Interviewer: What is the target?

Designer: A ribosomal protein of the L7Ae/L30e/S12e/Gadd45 family from Pumilibacter, possibly just one domain of it. The binder is a nanobody.

Interviewer: The target sequence is: MRRDKAETLIGFAVKAAKTVFGADTLERAKTRYYVIIVCKTASGNTLKKITEIAAQKKTPVIVAENELQYTVGRKNCKVIAITDRQMSEAIMDNLGENYHLINSEVM

The starting nanobody, numbered sequentially along its chain, is: QVQLVESGGGSAQPGGSLRLSCAVSGSVDLIVIMGWFRQAPGKQRELVARIATGNGTINYADSVKGRFTISRDNGWNTVYLQSNSLKPEDSAVYYCNVLGRLSADSPFQDYWGQGTQVTVSS

Predicted complex (target, then binder):
Amino acid sequence: MRRDKAETLIGFAVKAAKTVFGADTLERAKTRYYVIIVCKTASGNTLKKITEIAAQKKTPVIVAENELQYTVGRKNCKVIAITDRQMSEAIMDNLGENYHLINSEVM
Amino acid sequence: QVQLVESGGGSAQPGGSLRLSCAVSGSVDLIVIMGWFRQAPGKQRELVARIATGNGTINYADSVKGRFTISRDNGWNTVYLQSNSLKPEDSAVYYCNVLGRLSADSPFQDYWGQGTQVTVSS
């Protein structure tokens, strides 16, 4: 199976420590987010938090069809934010069929 | 609740064209992606085309590239599939599909239309 290029780029951001994991940590962190990636299987409570964070920070959201845990190497990870502008742009420019961009205006 | 109503199916000759439409209605907080799947007898349902509402990105199945075009109205209330250069292999029930959520605290779910039959004579 050919890996999605967006998955590879997300993995690079993780290795470069340009990420924040989890809805509660995203809510508390003061760093700038350039894109938030959420699994479609995230709970309603998690989605509500992400919707509020994205609206407040005007951050694009990507919905992932596949579980993030294999991409980021973290059990039960449903949410990740990317904290590097250039990496975030590369991810958003290389979305395949399993990653769907939502902009903050429709959130 | 989200309601999807397909139209525009029917019979065509090889090389002909059909335009499918899907009207999307009901209370929905967010639609992420819209598209078309199809299922021929004895086969699994397969993707035909999908369009992302956030940036307009389109994905086609290899079997329809260059022949089919997905589009939508400005309000994302209707998604279309213009199906040109039809082949007998395109005969199937075509389903409209939406990935979305009903409220900000609801999980994402796939919603499906009832399907519309496309038959291309051999």

Where do they meet?

Designer: The site spans the target's helix residues Leu47 and Lys48, strand residues Val63 and His100, and loop residues such as Lys40, Glu65 and Ile102. Every structure and binding effect here is a computed prediction, with no experimental measurement behind it.

Interviewer: The first trial is Arg50Phe, in CDR2. What does the arginine touch?

Designer: It forms a salt bridge with the target's Glu65. With the change, predicted affinity decreases sharply, and the model cannot place the binder reliably. A neutral ring cannot pair with a carboxylate, which probably explains the loss.

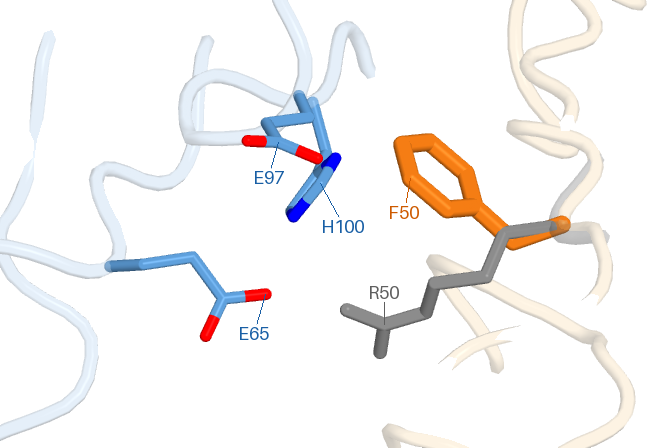
Arg50Phe overlaid on the earlier pose near the target's Glu65, Glu97 and His100, with the old side chain gray, the new one orange and target residues blue. The close-ups each come from a single predicted structure, whose polar contacts are dashed; the text counts only contacts that most of the models share.

Interviewer: What about Leu99Lys, in CDR3?

Designer: Leu99 only grazes the target's Glu65 and His100. The variant is far less likely to bind, by the model, and has no dependable pose. Those light contacts don't explain so large a drop.

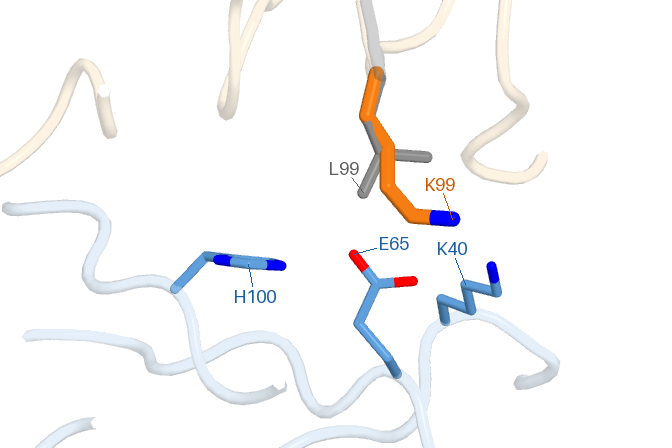
Leu99Lys overlaid on the earlier pose near the target's Lys40, Glu65 and His100.

Interviewer: And Leu99Val, at the same lightly touching position?

Designer: Predicted affinity again decreases steeply, leaving the pose uncertain. Since a charged and a smaller nonpolar replacement both fare poorly, leucine's shape may matter, perhaps in supporting CDR3.

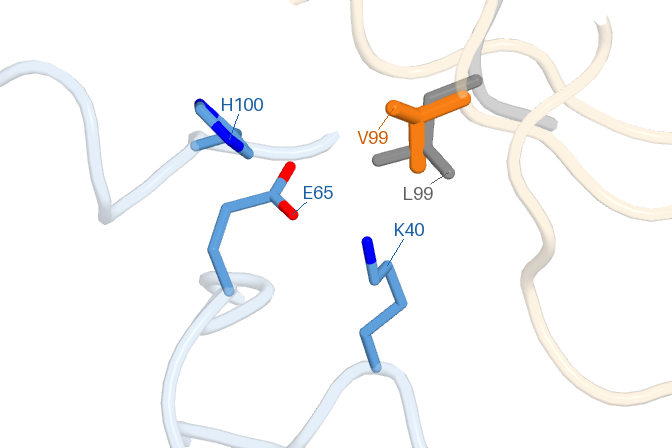
Leu99Val beside the target's Lys40, Glu65 and His100.

Interviewer: How does Val28Ile with Gly54Ala fare?

Designer: Val28, in CDR1, has no lasting target contact, while Gly54, in CDR2, brushes the target's Leu101, Ile102 and Asn103. Predicted affinity increases, making this the best design so far. Ile28 and Ala54 touch much as their predecessors did, but the binder's Phe108 now reaches the target's Ile102, and its Asp110 sits near the like-charged Glu65. The interface may settle differently, though neither change can be credited alone.

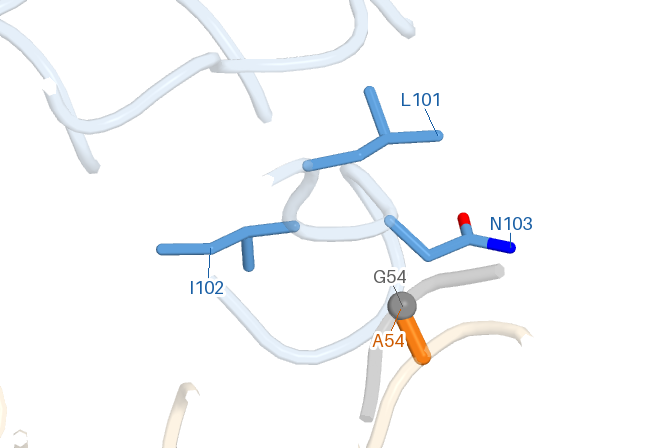
Gly54Ala beside the target's Leu101, Ile102 and Asn103.

Interviewer: What happens with Asp105Glu and Phe108Ile, both in CDR3?

Designer: Asp105 rests against the target's Lys48, and Phe108 against its Lys40, Leu47, Val63 and Ile102. By the model, this variant is much less likely to bind, and no convincing pose emerges. Isoleucine may underfill that largely nonpolar patch, but the longer acid could also be responsible.

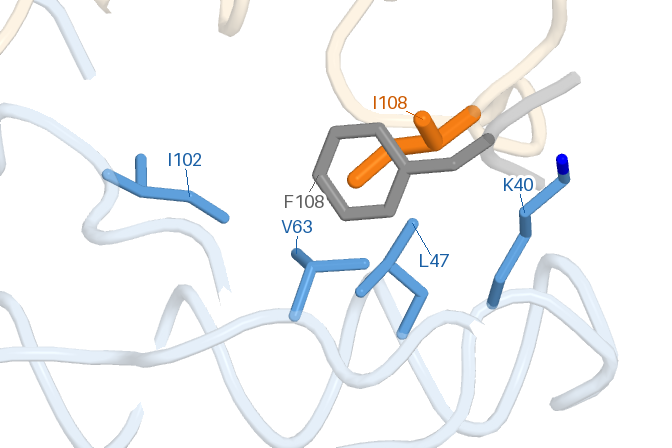
Phe108Ile beside the target's Lys40, Leu47, Val63 and Ile102.

Interviewer: And Asp105Trp alone?

Designer: It replaces the acid lying against the target's Lys48. There is a large decrease in predicted affinity, with no reliable placement. Tryptophan removes a complementary charge and may also be too bulky beside this helix.

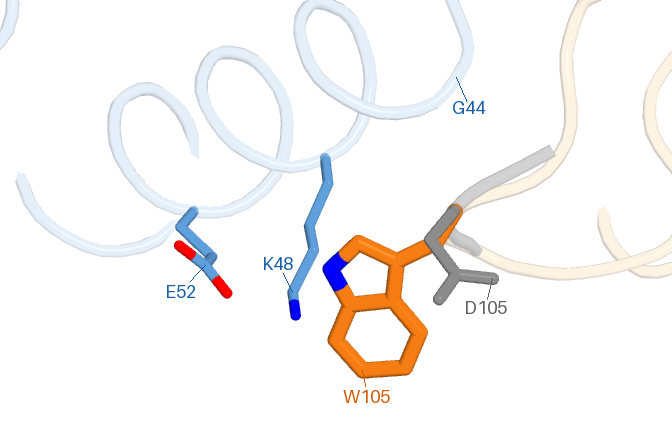
Asp105Trp beside the target's Gly44, Lys48 and Glu52.

Interviewer: What if Asp105Gly removes that side chain altogether?

Designer: Predicted affinity decreases, though less severely. Gly105 only skims the target's Gly44, Leu47, Lys48 and Thr51. Bulk is no issue here, so the aspartate itself seems useful, plausibly for its charge.

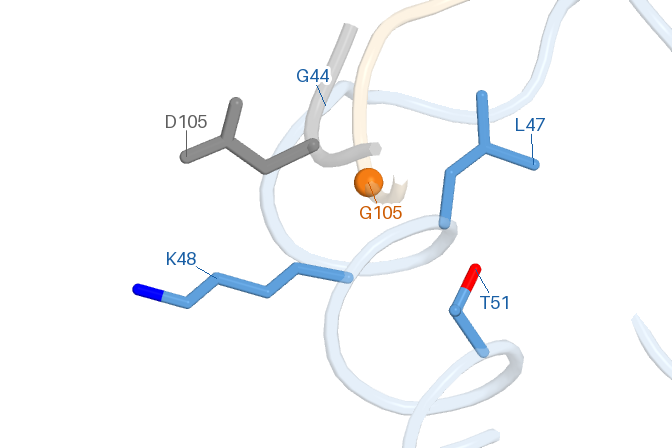
Asp105Gly beside the target's Gly44, Leu47, Lys48 and Thr51.

Interviewer: What does Phe108Trp do?

Designer: It enlarges the ring that sits on the target's Lys40, Leu47, Val63 and Ile102. The design becomes far less likely to bind, by the model, and its pose is unresolved. Being aromatic is apparently not enough, and the larger ring probably doesn't fit.

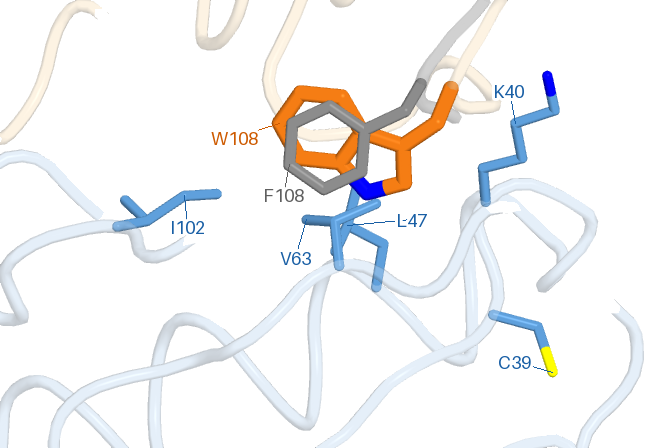
Phe108Trp overlaid on the earlier pose near the target's Cys39, Lys40, Leu47, Val63 and Ile102.

Interviewer: And Ile33Thr, in CDR1?

Designer: Ile33 lies against the target's His100. Predicted affinity increases, and the change is kept. Thr33 preserves that contact, while the binder's Arg50 now packs against His100 and hydrogen-bonds to it, and Ala54 settles onto the target's Ile102. The smaller, more polar side chain may let its neighbors approach.

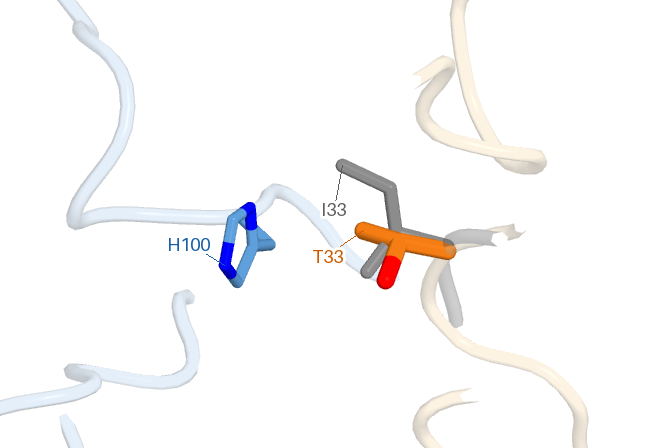
Ile33Thr beside the target's His100.

Interviewer: How about Arg50Tyr with Phe108Tyr?

Designer: Arg50 engages the target's Glu65 and His100, and Phe108 covers the patch around its Val63. Predicted affinity decreases greatly, and no trustworthy pose remains. One tyrosine removes a positive charge and the other brings a hydroxyl to mostly nonpolar surroundings, so either could be the cause.

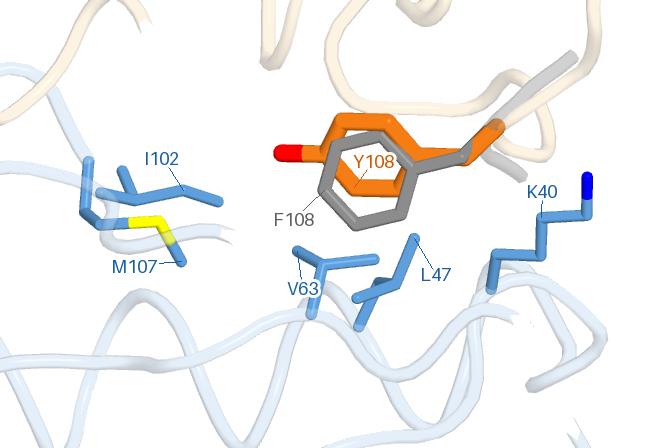
Phe108Tyr overlaid on the earlier pose near the target's Lys40, Leu47, Val63, Ile102 and Met107.

Interviewer: What comes of Asp29Leu, in CDR1?

Designer: Asp29 has no consistent partner on the target. The variant is more likely to bind, by the model, and becomes the best design so far. Leu29 lightly touches the target's Val106 and Met107. That nonpolar end of the chain probably suits leucine better than an acid, though the contact is faint.

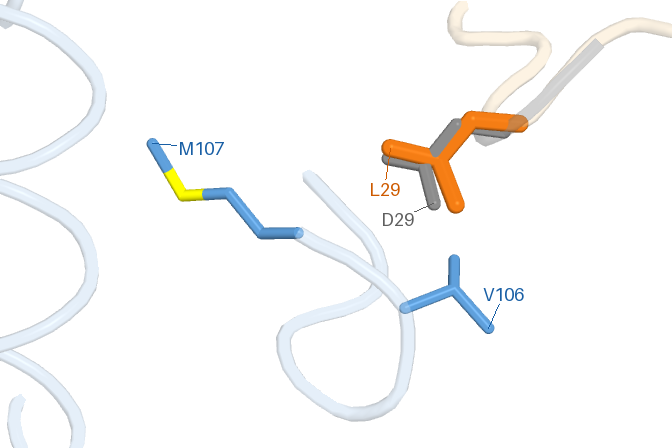
Asp29Leu beside the target's Val106 and Met107.

Interviewer: And Asp110Gln, in CDR3?

Designer: Asp110 forms a salt bridge with the target's Lys40 but also lies near the negative Glu65. Predicted affinity decreases a great deal. Gln110 hardly reaches either, and packing is lost between the binder's framework Leu47 and the target's Glu97, and between Arg50 and the target's His100. The bridge seems to outweigh any repulsion.

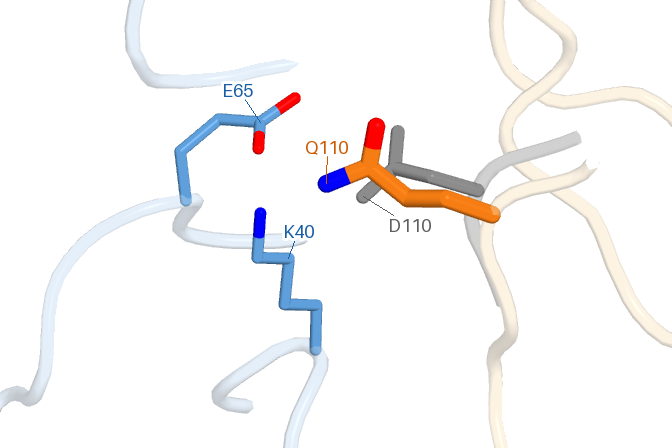
Asp110Gln beside the target's Lys40 and Glu65.

Interviewer: What about Thr57Leu, in CDR2?

Designer: Thr57 makes no persistent contact with the target. Here predicted affinity increases, so the leucine is carried forward. It packs against the target's Leu95, probably because the longer nonpolar side chain can bury surface that threonine could not reach.

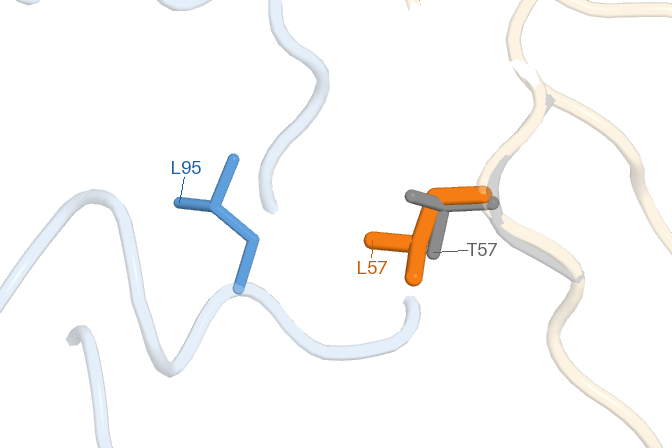
Thr57Leu beside the target's Leu95.

Interviewer: Then Leu57Phe with Phe108Leu?

Designer: Leu57 has that contact with the target's Leu95, and Phe108 still spans its Lys40, Leu47, Val63 and Ile102. The result is much less likely to bind, by the model. Phe57 merely brushes Leu95, and Leu108 loses Ile102 while keeping the rest. Packing thins in both places, so the cost cannot be assigned to one.

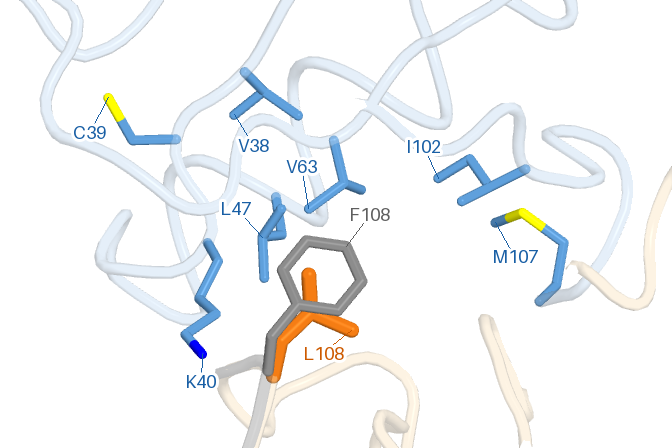
Phe108Leu beside the target's Val38, Cys39, Lys40, Leu47, Val63, Ile102 and Met107.

Interviewer: How does Arg101Val, in CDR3, turn out?

Designer: Arg101 at first hydrogen-bonded to the target's Thr51, but in the best design so far it leans on the target's Leu47. Predicted affinity increases, and the change stays. Val101 touches both that leucine and the target's Met107. The binder's Leu29, Leu30 and Pro107 also gain packing on the target's Met107, Asn103 and Gly44, respectively. A compact, uncharged side chain may let these surfaces close together.

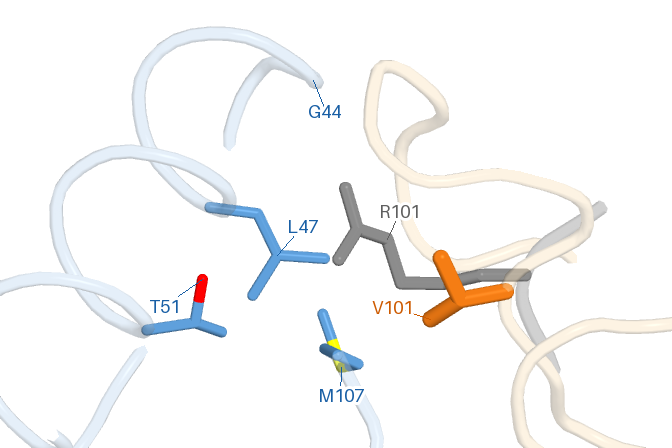
Arg101Val beside the target's Gly44, Leu47, Thr51 and Met107.

Interviewer: And Ala54Ser?

Designer: Ala54 by now nestles against the target's Leu101, Ile102 and Asn103. Predicted affinity is essentially unchanged, so alanine remains. Ser54 hydrogen-bonds to the backbone of Leu101 and keeps Ile102, but packing on Asn103 goes, as does the contact from the binder's Asn59 to the target's Gly96. The gain and losses may cancel.

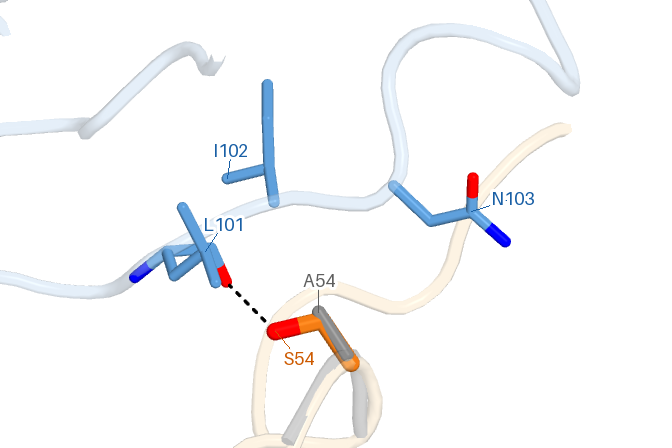
Ala54Ser beside the target's Leu101, Ile102 and Asn103.

Interviewer: What does Arg50Lys do?

Designer: Arg50 still pairs with the target's Glu65 and hydrogen-bonds to its His100. The variant is about as likely to bind, by the model, and arginine is retained. Lys50 keeps both interactions and adds packing and a backbone hydrogen bond with the target's Glu97, while Ala54 loses the target's Asn103. Set against phenylalanine's result, this suggests the position needs a long, positive side chain.

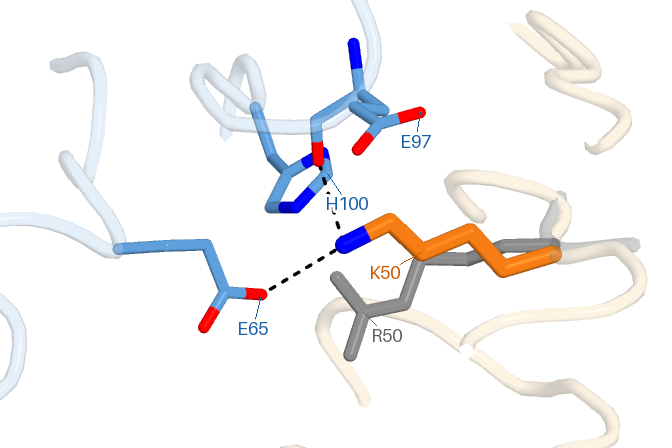
Arg50Lys beside the target's Glu65, Glu97 and His100.

Interviewer: Which design is best overall?

Designer: The one carrying Val28Ile, Asp29Leu, Ile33Thr, Gly54Ala, Thr57Leu and Arg101Val. Its predicted affinity is far above the start's, and its interface is modelled with confidence. Its sequence is: QVQLVESGGGSAQPGGSLRLSCAVSGSILLIVTMGWFRQAPGKQRELVARIATANGLINYADSVKGRFTISRDNGWNTVYLQSNSLKPEDSAVYYCNVLGVLSADSPFQDYWGQGTQVTVSS

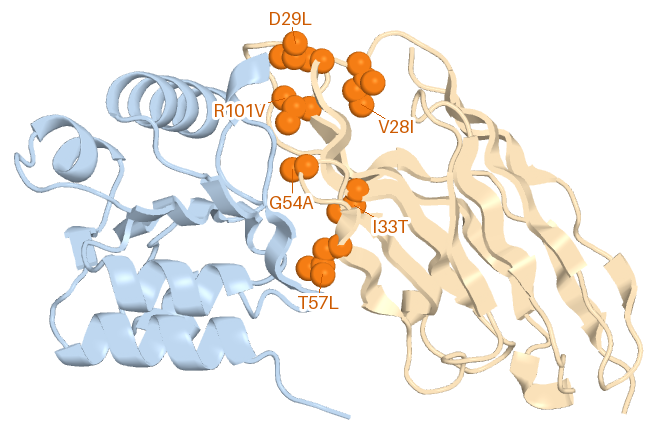
The final complex, with the target pale blue, the binder pale orange and side chains that differ from the start as orange spheres.

Interviewer: What does this target want from a binder?

Designer: The predictions favor matched charges around a closely fitted nonpolar patch. That means arginine or lysine at binder position 50 for the target's Glu65 and His100, Asp110 for its Lys40, and Asp105 for its Lys48, a salt bridge in the final design. Phe108 covers the target's Val38, Lys40, Leu47, Val63 and Ile102, and Leu99 is worth keeping despite its modest contact.

They also favor aliphatic side chains nearby: the binder's Leu29 and Val101 toward the target's Met107, and Leu57 toward its Leu95. Small residues suit the target's strand and loop around His100, with threonine at binder position 33 and alanine or serine at 54.

The predictions argue against neutralizing the binder's charges at 50, 105 or 110, putting lysine or valine at 99, or enlarging Phe108 to tryptophan. Isoleucine, leucine and tyrosine at 108 also look risky, though each appears only alongside another change.